Client: What is the target, and where does the binder sit?

Consultant: It is an amino acid permease-associated region from Euzebya. The binder, a nanobody, is modelled across the target's N-terminus, the end of a helix, and neighbouring strands and acidic loops.

Client: The target sequence is: MPRYLVVANLTLGGEHLLEVLRERAEDPEARFHVLAPTSAAPDGFHMHDEEEATIDAHRRLKESMRRFGELGVKEVTGELGSSRPNDAIGDVIRANSHDTFDEIILSTLPAGPSKWIAMDLPRRVERSHGIPVTHLEAPKS

The starting nanobody, numbered sequentially along its chain, is: QVQLVESGGALVQPGGSLRLSCAASGFTRPPPTSRWYRQAPGKEREWVAGMYKRPGRTSYEDSVKGRFTISRDDARNTVYLQMNSLKPEDTAVYYCNVTGSKRYWGQGTQVTVSS

Here is the predicted structure of the unmutated complex.
């Protein structure tokens, strides 16, 4: 049974991501694990602001897992992760050493606003873990 | 430029066998997933079989399990579909597909199973 690691935060609700997962779910044995790395606290951090950001991330994750489950796949699981996406991905991969991933689907904002593209995250993840990375950029409006 | 070319489609009798080939070129790195699809006249294209990068990781649509086998020759960059015990219901255009950030299709090869 193929297992996919889906990595996204703000783009979790995007139709472009759902379309790619629908394509993967054409194999009914597909399984998804959704990782939402949390955003780093902005300058001027307050306890209230971080709590709301975490609640918002959890809401996005829960809704995305519901939508992905409607694709008819074998399993959908998910978790929030560290605000540092490379660390968050590494943590998840290490926690799943006995049931590893066949592909990482990394969904980002477009190149301009995406900090993940600016840090070359797709290439770094693939090199570090030897798992194929499929990079999806959200469409610009 | 990425190209996928299917071959091996033919007219066969029920119970016969065929081996389809999908030759790939123009990839800078091996795609993570290779798949076969088929489209019967008047029907939507349907998934038939998949092969993933991890060794021994394959999957099949229920109606072809035990009859069809997907395989790959990495040296030739070619994916195969061995089809045994063919039935009239297997009549379709067969497409190979690879997926990554983009989805690539071949032009298809016709398989006809008729007595």
């Amino acid at each position: 049974m193929p297992r996919y690691l889906v990595v996204a935060n703000l783009t979790l609700g995007g139709e472009h991501l759902l379309e790619v997962l629908r394509e993967r779910a054409e194999d009914p044995e597909a399984r998804f694990h959704v990782l939402a790395p949390t955003s780093a606290a902005p300058d001027g951090f307050h306890m209230h602001d971080e709590e709301e950001a975490t609640i918002d991330a959890h809401r996005r994750l829960k809704e995305s897992m519901r939508r992905f489950g409607e694709l008819g796949v074998k399993e959908v699981t998910g978790e929030l992760g560290s605000s540092r996406p490379n660390d968050a991905i590494g943590d998840v991969i290490r926690a799943n050493s006995h049931d590893t991933f066949d592909e990482i689907i990394l969904s980002t904002l477009p190149a301009g606003p995406s900090k993940w593209i600016a840090m070359d995250l797709p290439r770094r993840v693939e090199r570090s873990h030897g798992i194929p990375v499929t990079h999806l950029e959200a469409p610009k409006s | 430029q990425v190209q996928l070319v299917e071959s091996g489609g033919a007219l066969v009798q029920p119970g016969g066998s065929l081996r389809l080939s999908c030759a790939a070129s123009g990839f800078t790195r091996p795609p993570p997933t290779s798949r076969w699809y088929r489209q019967a006249p008047g029907k939507e294209r349907e998934w038939v079989a998949g092969m993933y990068k991890r060794p021994g990781r394959t999957s099949y649509e229920d109606s072809v399990k035990g009859r069809f086998t997907i395989s790959r020759d990495d040296a030739r960059n070619t994916v195969y579909l061995q089809m045994n015990s063919l039935k009239p219901e297997d009549t379709a255009v067969y497409y190979c597909n690879v997926t990554g950030s983009k989805r690539y299709w071949g032009q298809g090869t016709q398989v006809t199973v008729s007595s």

Consultant: All structures and outcomes here come from computation, not experiment.

Client: Is Y to W's smaller cousin F at position 52, in CDR2, harmful or helpful to the complex?

Consultant: Harmful, by prediction. Y52 rests against target P2 and hydrogen-bonds to target D27, while the candidate has no reliable placement. Phenylalanine keeps the ring but lacks the hydroxyl, suggesting that the hydrogen bond matters. The start remains the working design.

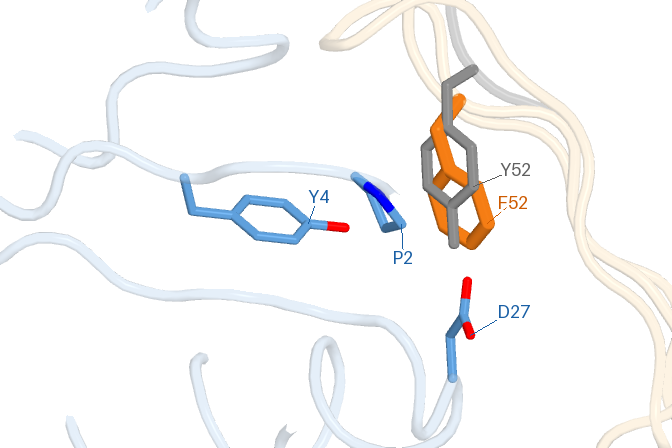
Y (gray) to F (orange) at position 52, overlaid on the earlier pose, with target P2, Y4 and D27 in blue. Dashes in these pictures mark polar contacts in a single prediction; a bond that most other predictions lack is treated as absent in the text.

Client: Do Y to Q at position 52 and S to I at position 101 improve, impair or maintain binding?

Consultant: They likely impair predicted binding, and neither is kept. No dependable pose emerges. Glutamine can hydrogen-bond but lacks tyrosine's ring and reach, so position 52 may need both ring and hydroxyl. S101 in CDR3 only grazes target T134, H135 and L136, but its replacement could contribute.

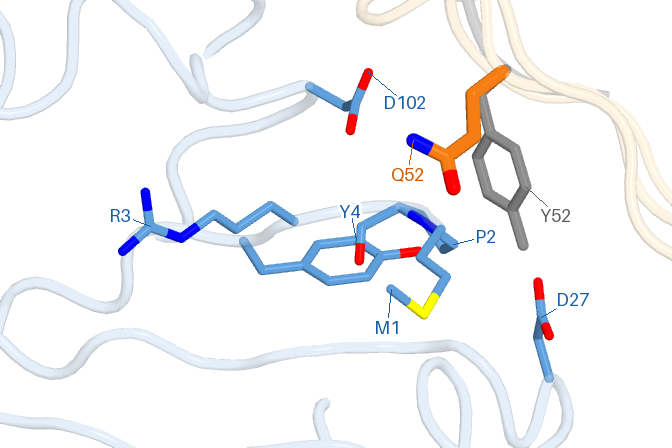
Y to Q at position 52, overlaid on the earlier pose near target P2 and D27.

Client: With T to I at position 99, does the nanobody hold on more tightly?

Consultant: Seemingly yes, with a large predicted gain. In CDR3, T99 only brushes target E23 and R24, whereas isoleucine packs against R24, plausibly suiting the arginine's hydrocarbon stem. Elsewhere, target D102 gains contact with binder Y52 and loses its salt bridge to binder R54. This becomes the working design.

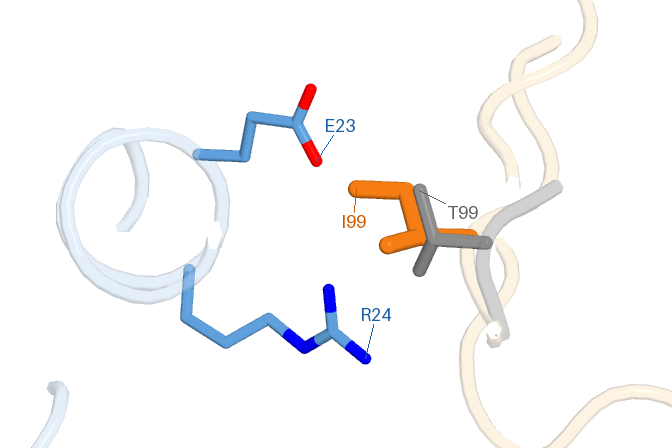
T to I at position 99, beside target E23 and R24.

Client: Are K to R at position 53 and P to R at position 55 harmful or helpful?

Consultant: Helpful in the model, so both CDR2 edits carry forward. Position 53 gives up its contact with target P132, while the previously unengaged position 55 reaches target T100. Binder R54 also settles against target I131 and P132. The new packing may outweigh the loss, but neither edit can be credited alone.

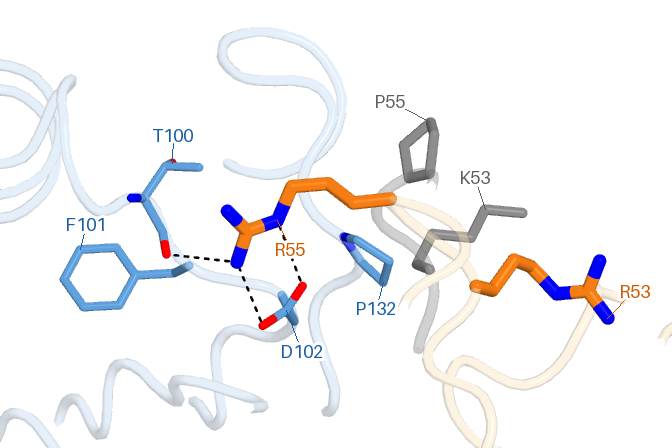
K to R at position 53 and P to R at position 55, near target T100 and P132.

Client: Estimate whether I to E at position 99 improves, impairs or maintains binding.

Consultant: It likely impairs predicted binding severely. Isoleucine's packing against target R24 gives way to an uncertain placement. Glutamate might look like a partner for that arginine, but target E23 is adjacent and may repel it. Nonpolar contact seems to suit this spot, and I99 stays.

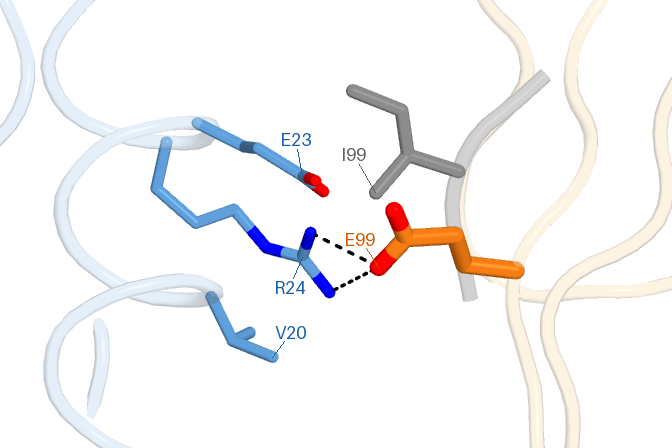
I to E at position 99, near target V20, E23 and R24.

Client: Do R to F at position 29, T to S at position 33 and R to T at position 53 tighten the hold?

Consultant: Seemingly yes; the prediction improves, and all three join the working design. Unlike R53, T53 hydrogen-bonds with target D102 and packs against it and P132. Binder R54's backbone also bonds to D102, and binder R57 gains contact with target M1 and a salt bridge to target D99, although the packing recently gained by R54 and R55 disappears.

In CDR1, F29 forfeits a salt bridge to target E126, and position 33 still just skims target Y4 and E103. A closer CDR2 fit may explain the gain, though no edit is isolated.

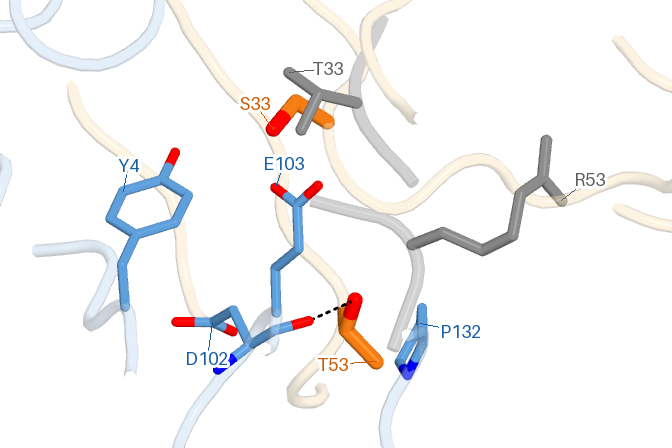
R to T at position 53 and T to S at position 33, with target Y4, D102, E103 and P132.

Client: Are P to R at position 32 and R to W at position 35 harmful or helpful?

Consultant: Very harmful, by prediction, and both are dropped. In CDR1, P32 lies against target E103 and P132, while R35 hydrogen-bonds to the backbone of target E23 and R24. The candidate finds no convincing pose. Tryptophan probably cannot reproduce those bonds, and arginine may crowd the proline's niche.

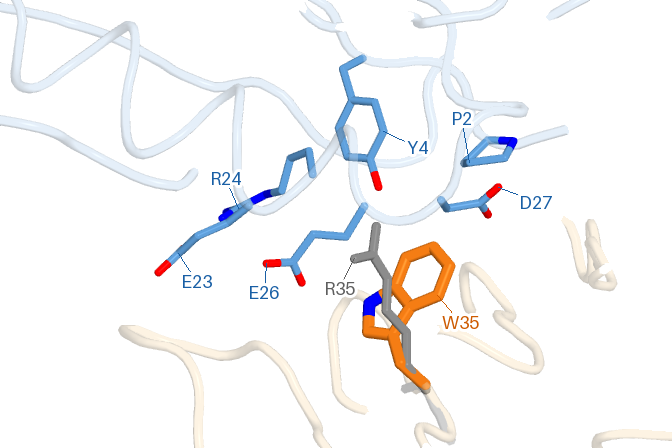
R to W at position 35, overlaid on the earlier pose near target E23, R24 and E26.

Client: Would T to K at position 53 with G to S at position 100 improve, impair or maintain binding?

Consultant: It likely impairs computed binding greatly, so the working design stands. Lysine still touches target P132 but loses threonine's bonds to target D102, and binder R54 and R57 lose bonds to the same loop. S100 retains glycine's backbone bond to target R24. This candidate cannot separate the two effects.

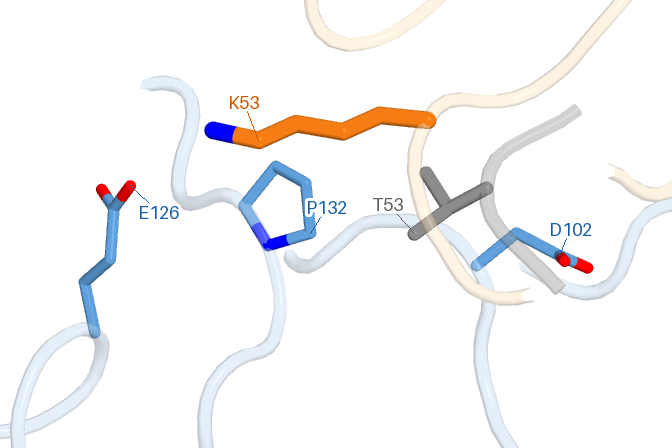
T to K at position 53, with target D102, E126 and P132.

Client: Does T to D at position 58 give a tighter hold?

Consultant: Seemingly not; the predicted grip loosens sharply. T58 makes a backbone-to-backbone hydrogen bond with target M1, whereas aspartate makes no lasting contact. Binder T53 and R54 also lose backbone bonds to target D102, suggesting a wider disturbance of CDR2. T58 stays.

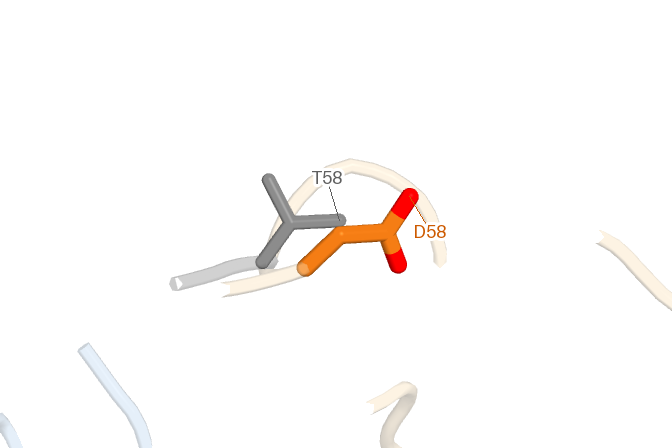
T to D at position 58, with no target residue near enough to show.

Client: Are R to G at position 57 and G to N at position 100 harmful or helpful?

Consultant: Harmful in the model, and neither is adopted. R57 packs against target M1 and P2 and forms salt bridges with target D99 and D102. Glycine, lacking a side chain, loses all this, and N100 loses the backbone bond to target R24. New contacts from binder R54 to target G130 and I131 apparently do not compensate.

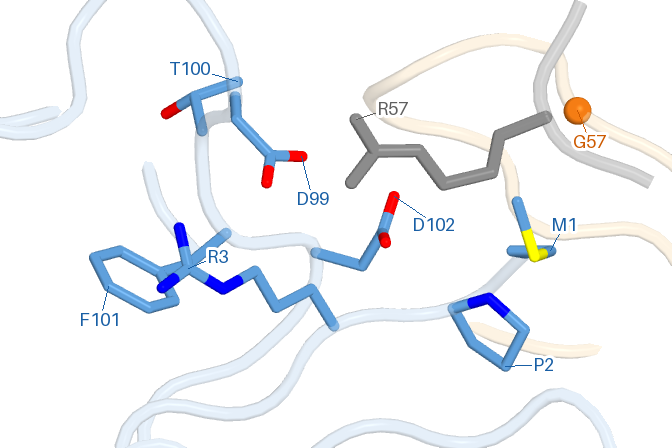
R to G at position 57, with target M1, P2, D99 and D102.

Client: Estimate whether G to S at position 100 alone improves, impairs or maintains binding.

Consultant: It likely impairs predicted binding greatly, so G100 stays. The backbone bond to target R24 survives, and the contacts do not explain the drop. Glycine's small size or backbone freedom may matter. This edit could also account for the earlier loss alongside K53.

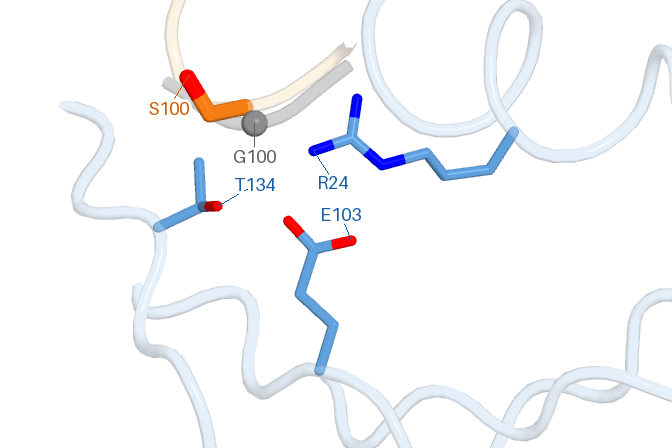
G to S at position 100, with target R24, E103 and T134.

Client: With R to Q at position 57 and R to S at position 103, is the hold tighter?

Consultant: Seemingly not; the modelled grip is far looser, and both arginines stay. Q57 loses the salt bridges to target D99 and D102. In CDR3, position 103 loses its bridge to target E26 and instead meets D102 in a different pose. These charge pairs may help orient the nanobody.

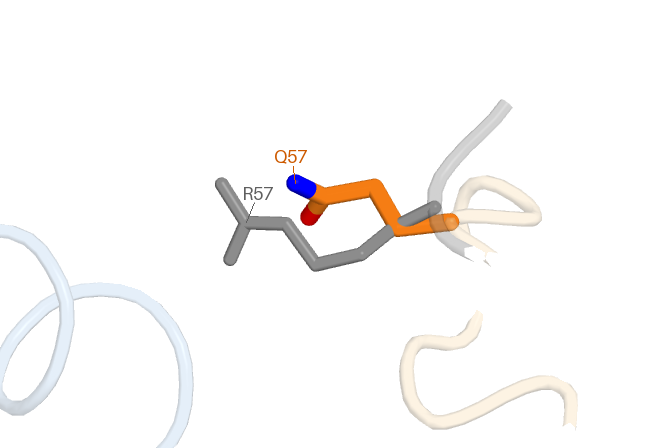
R to Q at position 57, with the old binder overlaid on the new pose and no target residue nearby.

Client: Are T to V at position 53, T to S at position 58 and S to Q at position 59 harmful or helpful?

Consultant: Strongly harmful, by prediction, and none is kept. The original residues hydrogen-bond to target D102, M1 and D27 respectively, while the candidate cannot be placed reliably. Valine lacks threonine's hydroxyl and glutamine may be too long, but the individual effects are unresolved.

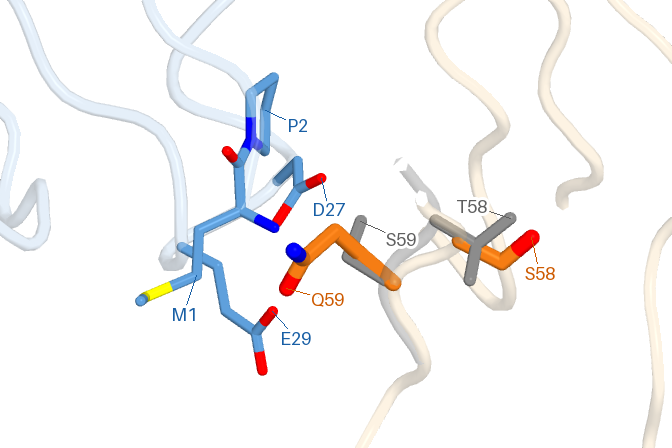
S to Q at position 59 and T to S at position 58, overlaid on the earlier pose near target M1, D27 and E29.

Client: Do R to E at position 57, S to K at position 59 and S to L at position 101 improve, impair or maintain binding?

Consultant: They likely impair predicted binding severely, and are discarded. No trustworthy pose remains. E57 would face arginine's former partners, target D99 and D102, inviting repulsion. The other edits add bulk where binder S59 bonds to target D27 and binder S101 skims target V133 to H135, so they may share responsibility.

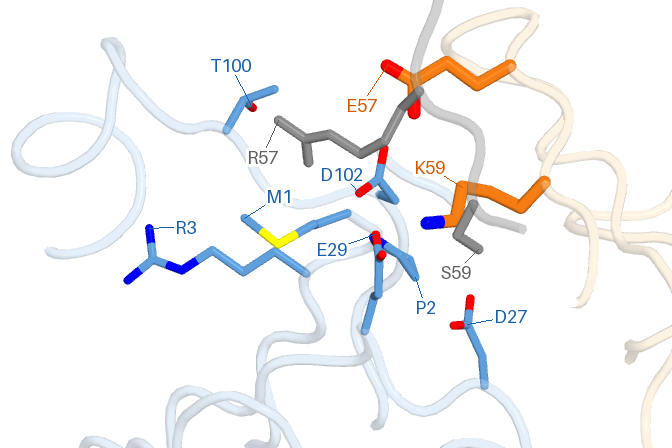
R to E at position 57 and S to K at position 59, near target D27, E29 and D102.

Client: Does R to I at position 103 strengthen the hold?

Consultant: Seemingly not; the predicted grip loosens greatly. R103 forms a salt bridge with target E26, which isoleucine cannot supply, and the placement becomes uncertain. That charge pair appears important, so R103 stays.

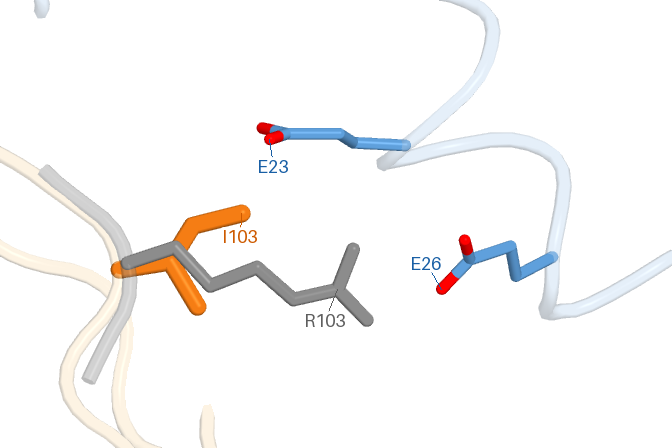
R to I at position 103, overlaid on the earlier pose beside target E23 and E26.

Client: Which design comes out best overall?

Consultant: The working design carrying F29, S33, T53, R55 and I99. It has a confidently modelled interface and is predicted to bind far better than the start.

Its sequence is: QVQLVESGGALVQPGGSLRLSCAASGFTFPPPSSRWYRQAPGKEREWVAGMYTRRGRTSYEDSVKGRFTISRDDARNTVYLQMNSLKPEDTAVYYCNVIGSKRYWGQGTQVTVSS

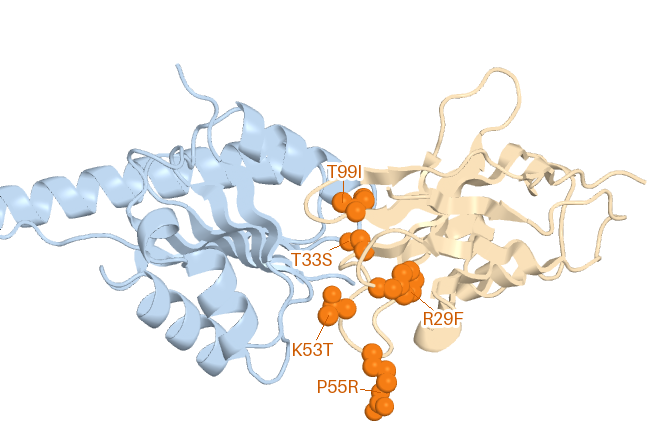
The final complex, with the target pale blue, the binder pale orange and the changed side chains as orange spheres.

Client: What does this target want from a binder?

Consultant: Around the target's helix, the predictions favor nonpolar I99 against target R24, glycine at binder position 100, and positive R103 opposite target E26. Binder R35 bonds to the helix backbone, framework aromatics Y37 and W47 cover target E26 to P28, and compact binder P32 meets target P132, though none of these four is edited alone.

In CDR2, they favor tyrosine at 52 and small, hydroxyl-bearing S59 for target D27, threonines at 53 and 58 for target D102 and M1, and long, positive R57 for target D99 and D102. Support for positions 53, 57 and 59 comes only from combined edits. The predictions argue against acidic side chains at binder positions 57, 58 and 99, enlarging G100, or removing Y52's hydroxyl or R103's charge.